# Editing a minibinder against a DUF6294 family protein

The target is a DUF6294 family protein from Streptosporangiaceae.

Target sequence: MRGTRRMLGAVSTAAALITGLTFTTTGTAHAQDAADLPTKTFTFGTGRAGDCTMFSGAQWILRADGRAKFTGRVTSSDDDDAWLMWAKIKDADGAVLGWLRNSHANPTNRTKFVMNMPSHRDSYRWDLDYDDAEFSPRLFPLIEHMALSSHC

Starting binder sequence: QPPPPKSKHALFEAYPNGGGQQQQQQQFTPEEQKEYDEIFKRLDNDENEPELLRRLDRLEQRQQQQ

Here is the predicted structure of the unmutated complex.
């Protein structure tokens, strides 16, 4: 086999050039565990829209890799209602940096989050995991506020 | 038939580690309320238009600056 000849004394030399192996390992150094990534947490108080209430303590949790998680609880005094939510991210001056994207959304409406509430007799947990929402990760250092534009 | 209930919109703001958790009150002129209702009707119909989101943000910012 002429593998050594194609490398031409070069496997050791390629290994020495692979001591520049900083290039081969750079991706590994940046592929850290998601659980270790910094987060920013935004906690919301009670809100009302139409017949609907979002209970105090709802949270968006933003992760440095551009993934986002939500937890909250909603109810309606009407049947067959739906809470619609658009989530703005803002900088320290209140300027809008963008809107969170629903990773599972219809291509024509990528920023809409929906919780259906079939019965006025129930309250509904609204849980979105880090697979369900996203933003541009370059924005993470700039994010200092969030605002929810909700309709129900 | 009666019109739909008013005030179907809510704007919530929050800061890191708690703070400002109450819904902001929205007081629109009749013209602004009509524009807001149209924007949400179109967004609810799965129209994903960057213009609709810009219009929504402008309305909400005017309320906060009044």
């Amino acid at each position: 086999m002429r593998g050594t000849r194609r490398m031409l004394g070069a496997v050791s030399t390629a290994a020495a050039l692979i001591t520049g192996l900083t290039f081969t390992t750079t991706g590994t150094a940046h592929a850290q565990d998601a659980a270790d990534l910094p987060t920013k947490t935004f906690t919301f108080g009670t809100g009302r829209a139409g017949d609907c209430t979002m209970f105090s303590g709802a949270q968006w949790i933003l992760r440095a890799d551009g993934r986002a998680k939500f937890t909250g609880r909603v109810t309606s005094s009407d049947d067959d209602d739906a809470w619609l939510m658009w989530a703005k991210i803002k900088d320290a001056d209140g300027a809008v940096l963008g809107w969170l994207r629903n990773s599972h959304a219809n291509p024509t409406n990528r920023t809409k989050f929906v919780m259906n509430m079939p019965s006025h007799r129930d309250s509904y947990r609204w849980d979105l995991d880090y697979d369900d929402a996203e933003f541009s990760p370059r924005l993470f250092p700039l994010i200092e506020h969030m605002a929810l534009s909700s309709h129900c | 038939q009666p019109p739909p209930p008013k005030s179907k919109h809510a704007l919530f703001e929050a800061y890191p580690n708690g703070g400002g958790q109450q819904q902001q009150q929205q007081q629109f002129t009749p013209e602004e309320q009509k524009e807001y209702d149209e924007i949400f009707k179109r967004l609810d119909n799965d129209e994903n238009e960057p213009e609709l989101l810009r219009r929504l943000d402008r309305l909400e910012q005017r309320q906060q600056q009044q």

Every structure and effect described here is a computed prediction, with no experiment to confirm it.

## Step 1: A10V, P16L, D57L, E60Q

Do A10V, P16L, D57L and E60Q hurt binding?

Result: Yes, predicted binding is far weaker, so the starting sequence remains the working design. Binder A10 pairs backbones with target S150, P16 rests on target F42 and E144, and D57 and E60 form salt bridges with target K88. Neutralizing both acids may be costly, but the variant cannot be placed reliably and any of the edits could be responsible.

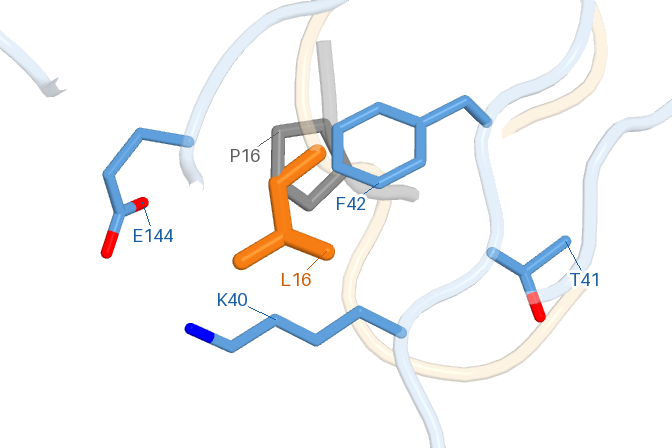
P16L beside target F42 and E144, with the old side chain gray, the new one orange and target residues blue. Only one of the repeated predictions is pictured each time, with dashes for its possible hydrogen bonds; the discussion ignores those that don't recur across predictions.

## Step 2: F12Y, D57E

How do F12Y and D57E rate as modifications?

Result: Most likely neutral for predicted binding, and neither is kept. Binder F12 lies among target F44, G47, M54, W83 and L148. Tyrosine, with its added hydroxyl, stays there but loses touch with M54 and W83. The longer acid at binder position 57 preserves the bridge to target K88 and reaches target V96.

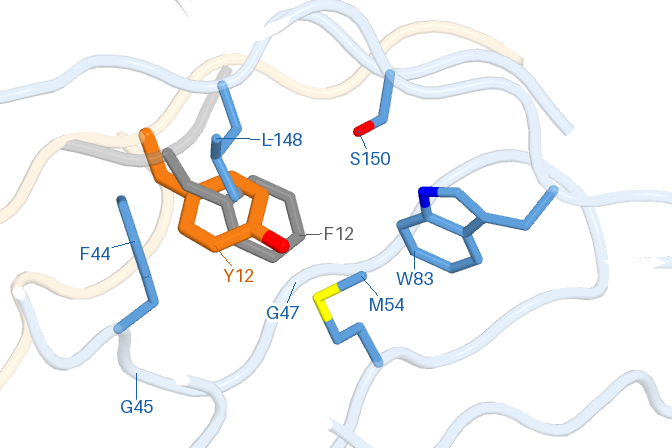
F12Y among target F44, M54, W83 and L148.

## Step 3: F12W, L43V

Do F12W and L43V push affinity up or down?

Result: Neither direction, the prediction suggests, and the working design stays. Tryptophan retains the contacts of binder F12, adds target S150 and donates a hydrogen bond to the backbone of target G45. Binder V43 still meets target W86 but lacks the backbone hydrogen bond to target N109. A gain and a loss may cancel, or both may be minor.

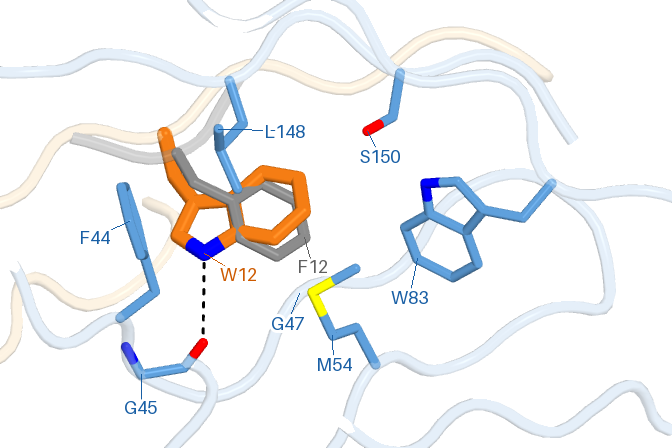
F12W with target F44, G45, W83 and S150.

## Step 4: A14Y, P16Q, D46Y, D57Q

Do A14Y, P16Q, D46Y and D57Q compromise binding?

Result: Yes, modelled binding is compromised, and the edits are dropped. No dependable bound structure emerges. Binder A14 sits against target F42 and F44, where tyrosine may be too bulky. The set also removes the charges that pair binder D46 with target K112 and binder D57 with target K88.

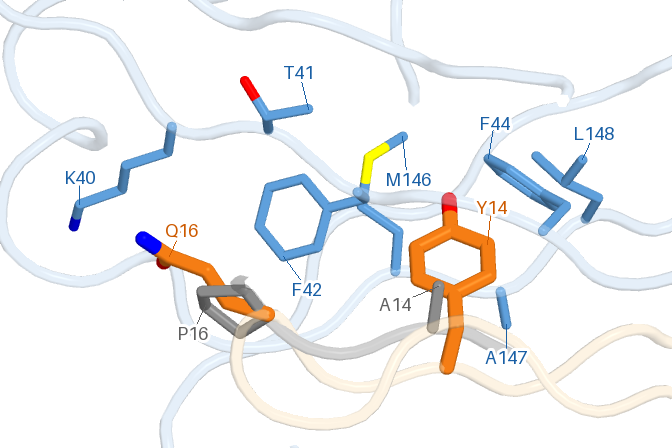
A14Y and P16Q near target F42, F44 and M146.

## Step 5: A10V, F40M, E60Q, Q64R

Do A10V, F40M, E60Q and Q64R affect how the binder binds?

Result: They seem to: predicted binding weakens, and none is retained. The variant's placement is uncertain, leaving only the old contacts as clues. F40M removes a ring from target W86 and H151, and E60Q takes a salt-bridge partner from target K88. Q64R adds positive charge near target K90, which might repel it.

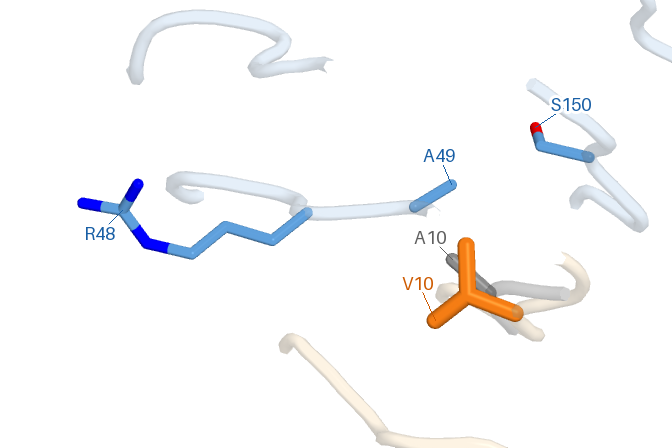
A10V next to target R48, A49 and S150.

## Step 6: L43Q, D57N

Does the pair L43Q and D57N hurt binding?

Result: Yes, it hurts computed binding and is discarded. Glutamine puts a polar group where binder L43 covers the ring of target W86, and asparagine cannot form a salt bridge with target K88. Either loss could matter, though no trustworthy complex is available to show which.

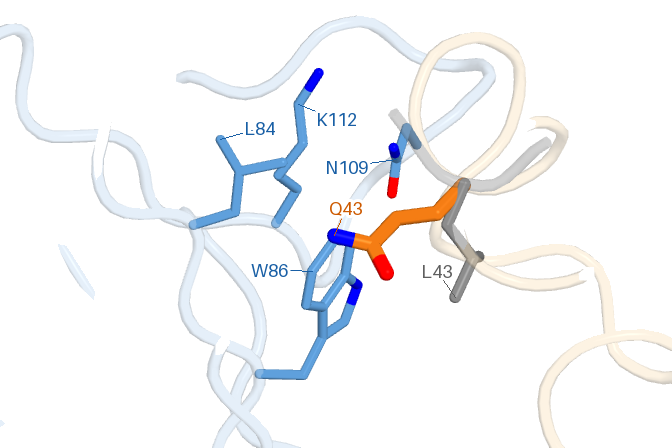
L43Q laid onto the earlier design's pose, near target L84, W86 and N109.

## Step 7: K8S, F12N, A14N, D46V

How should K8S, F12N, A14N and D46V be rated?

Result: Most likely harmful to predicted binding, so the working design stands. The binder finds no convincing position. Its new asparagines would face a hydrophobic patch around target F42, F44 and L148, where burying amides is probably unfavorable. The charge pairing with target K112 also goes, as does the lysine lying against target H151.

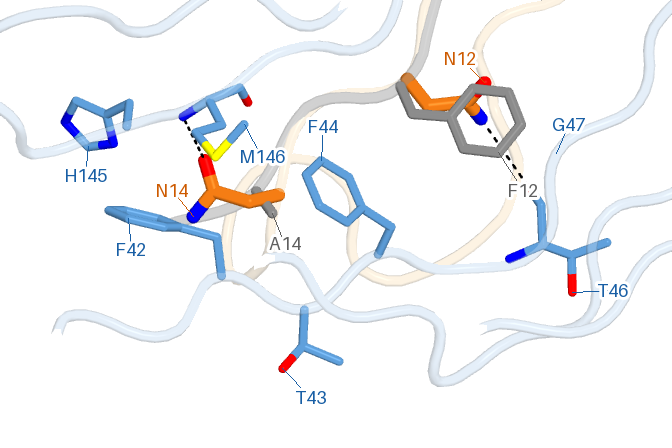
F12N and A14N beside target F42, F44 and M146.

## Step 8: L11Q, A14M, P16M, Q23D

Which way do L11Q, A14M, P16M and Q23D move affinity?

Result: Sharply down in the prediction, and all are rejected. Binder L11 and Q23 only graze the target, whereas A14 and P16 sit directly on target F42. Long methionines may crowd that end of the binder strand, but the bound arrangement is too uncertain to confirm this.

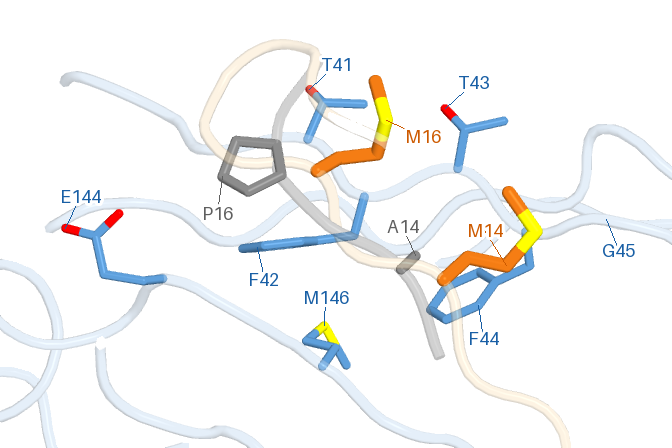
A14M and P16M near target F42, F44 and E144.

## Step 9: L11I, F12E, D44V, E47H

Is binding compromised by L11I, F12E, D44V and E47H?

Result: Yes, binding is expected to suffer, and nothing carries forward. F12E is a plausible cause, since it would bury a charge among target F44, M54, W83 and L148. D44V also alters a residue touching target L84. Without a reliable structure, the explanation stays tentative.

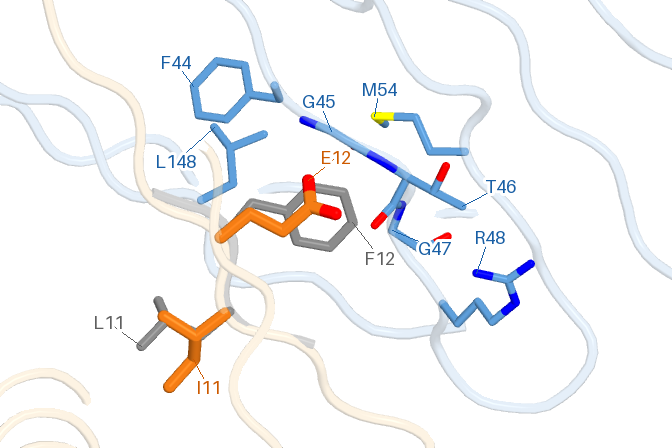
F12E and L11I with target F44, M54 and L148.

## Step 10: K8I, F12T, D46Q, L53F

Do K8I, F12T, D46Q and L53F make a difference to binding?

Result: They seem to: modelled binding weakens greatly, and the set is dropped. How the variant docks is unresolved. Threonine may underfill the hydrophobic site of binder F12, while phenylalanine may fit poorly where binder L53 meets target W99 and T111.

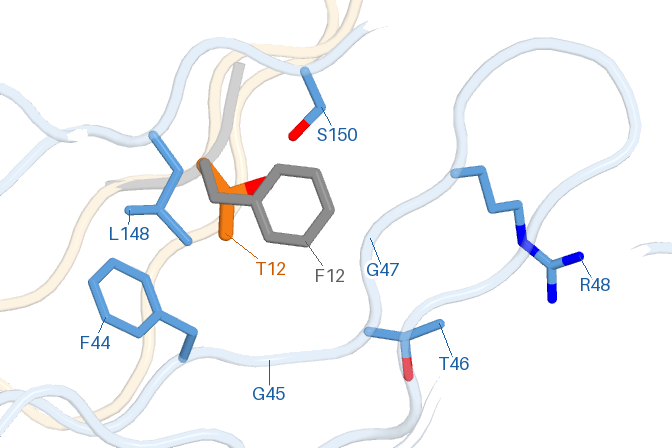
F12T beside target F44, G47 and L148.

## Step 11: P16A, Y36K

Do P16A and Y36K hurt binding?

Result: Yes, predicted binding falls, and the working design is unchanged. Binder A16 keeps proline's contacts with target F42 and E144, and its backbone NH, which proline lacks, bonds to the E144 backbone. Y36K gives up a light touch on target S150 and H151. These contacts do not readily explain the decline.

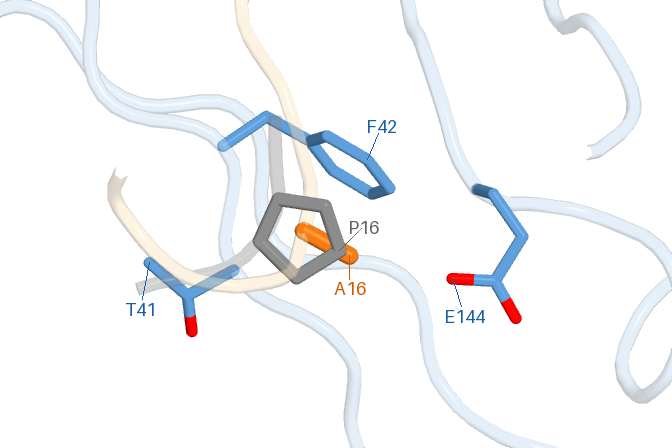
P16A with target T41, F42 and E144.

## Step 12: A14M, F40H

How do A14M and F40H rate as changes to the binder?

Result: Harmful, most likely, to computed binding, and both are set aside. No clear binding mode appears. Methionine may be too large against target F42 and F44, and histidine offers target W86 and H151 a smaller, more polar ring than binder F40 does.

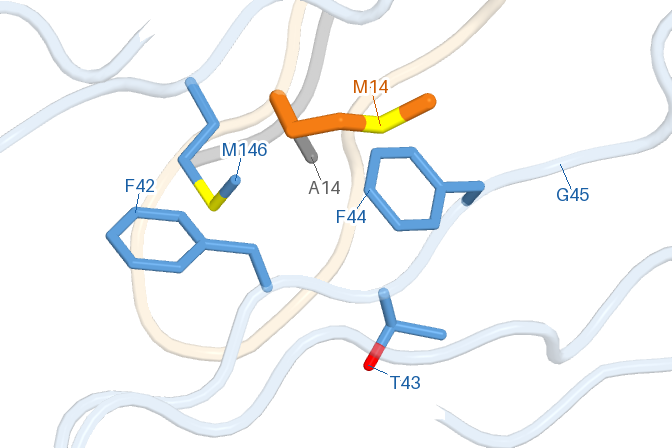
A14M near target F42, F44 and M146.

## Step 13: E13L, Y15N, P16A, D46N

Do E13L, Y15N, P16A and D46N push affinity up or down?

Result: Up, by prediction, and all four enter the working design. Binder L13 still contacts target A147, N15 hydrogen-bonds to target H145, A16 adds a backbone bond to target E144, and N46 hydrogen-bonds to target N109. These gains may outweigh the salt bridges that binder E13 and D46 had with target K90 and K112. P16A also appears in the unfavorable step 11, so it cannot take the credit alone.

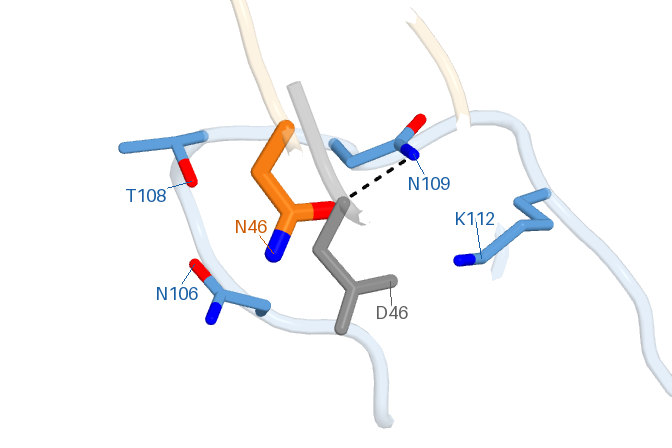
D46N among target T108, N109 and K112.

## Step 14: K6L, F40L, L56M, E60F

Do K6L, F40L, L56M and E60F compromise binding?

Result: Yes, predicted binding is severely compromised, and the step 13 design stays. Binder K6 and L56 are marginal contacts. More likely causes are the ring lost from target W86 and H151, and the acid lost from target K88 and S149, although the variant has no credible docked structure to check.

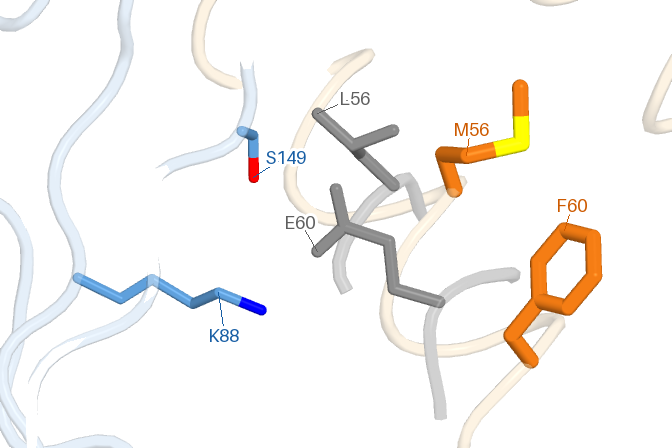
E60F and L56M laid onto the earlier design's pose, beside target K88 and S149.

## Step 15: K41R, D44I

Do K41R and D44I affect binding to the target?

Result: They seem to: computed binding weakens, and the pair is not adopted. Binder position 41 makes no lasting contact with either side chain. D44I trades a salt bridge with target K112 for a backbone hydrogen bond to it and packing against target L84 and H151. The contacts alone do not say why this pair fares worse.

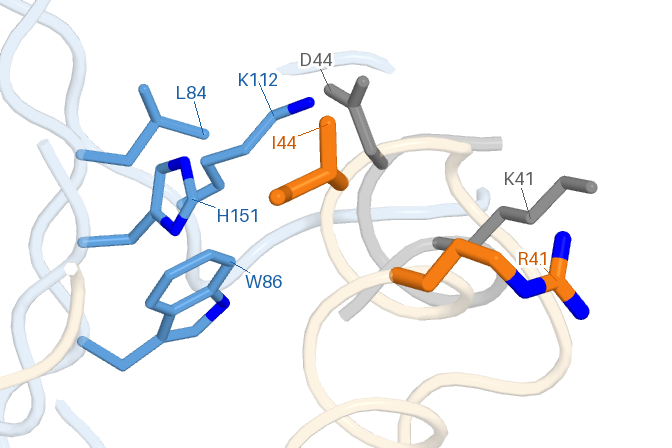
D44I and K41R with target L84, K112 and H151.

## Step 16: F12Q, L13I, Q23K, F40V

Do F12Q, L13I, Q23K and F40V hurt binding?

Result: No, predicted binding is essentially unchanged, and the working design is retained. Binder Q12 loses target M54, W83 and S150 but hydrogen-bonds to the backbone of target G45. Binder I13 loosens against target A147, K23 loses hydrogen bonds to target T46 and R48, and V40 no longer reaches target W86. A new backbone bond between binder G18 and target T41 may compensate, but the tolerance is only partly explained.

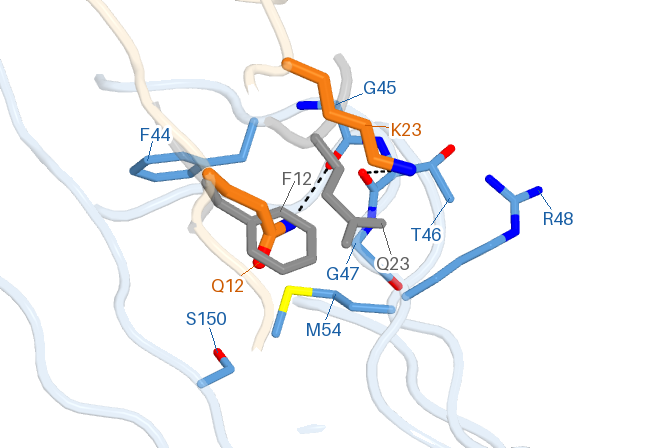
F12Q and Q23K near target F44, G45, T46 and R48.

## Step 17: Q26L, Q64E

What rating do Q26L and Q64E earn?

Result: Most likely beneficial to modelled binding, and both join the working design. Neither binder glutamine holds on to the target, and nor does L26. Binder E64, however, forms a salt bridge with target K90. That charge pairing is the likelier source of the gain, though it is not tested alone.

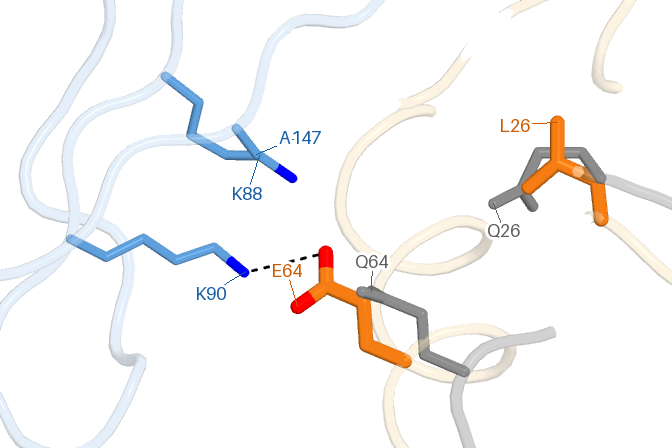
Q64E and Q26L with target K88, K90 and A147.

## Step 18: P4R, S7Q, D44I, Q61R

Do P4R, S7Q, D44I and Q61R send affinity up or down?

Result: Predicted affinity goes up, and all four are kept. Binder R61 hydrogen-bonds to the backbone of target G94, which glutamine only brushes. Binder Q7 preserves a backbone bond to target G50, and R4 has no stable partner. Binder I44 again gives up the bridge to target K112 and lies against target L84 and H151. Given the opposite outcome in step 15, the accompanying edits or the changed background probably make the difference.

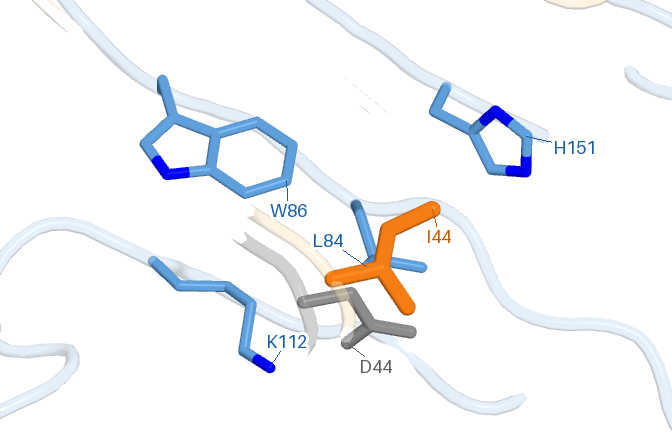
D44I among target L84, W86, K112 and H151.

## The resulting design

The step 18 design is the best overall and is predicted to bind far better than the start. It carries P4R, S7Q, E13L, Y15N, P16A, Q26L, D44I, D46N, Q61R and Q64E.

Final sequence: QPPRPKQKHALFLANANGGGQQQQQLQFTPEEQKEYDEIFKRLINNENEPELLRRLDRLERRQEQQ

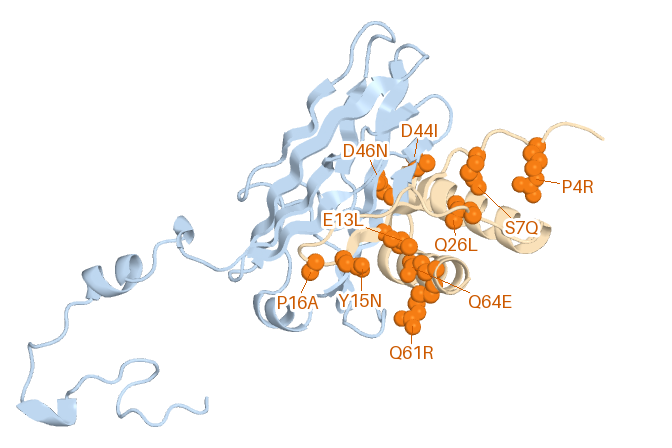
The final complex, with the target pale blue, the binder pale orange and side chains that differ from the start as orange spheres.

## What does this target want from a binder?

The predictions favor backbone pairing from binder positions 8 to 16 along target C152 to E144. Alanine suits binder positions 10, 14 and 16. Position 12 accepts phenylalanine, tyrosine or tryptophan against target F44 and L148, and glutamine in one combination.

On the binder helices, they favor hydrophobic side chains at 40 and 43 for target W86, and at 53 and 56 for target W99. Acids at binder 57, 60 and 64 match target K88 and K90, while binder N46 and R61 supply hydrogen bonds to target loops.

Combinations predicted to bind worse include larger residues at binder 10 or 14; asparagine, threonine or glutamate at 12; and loss of the acid at 57 or 60. These are best avoided, though each appears only alongside other edits, so its individual cost is an inference.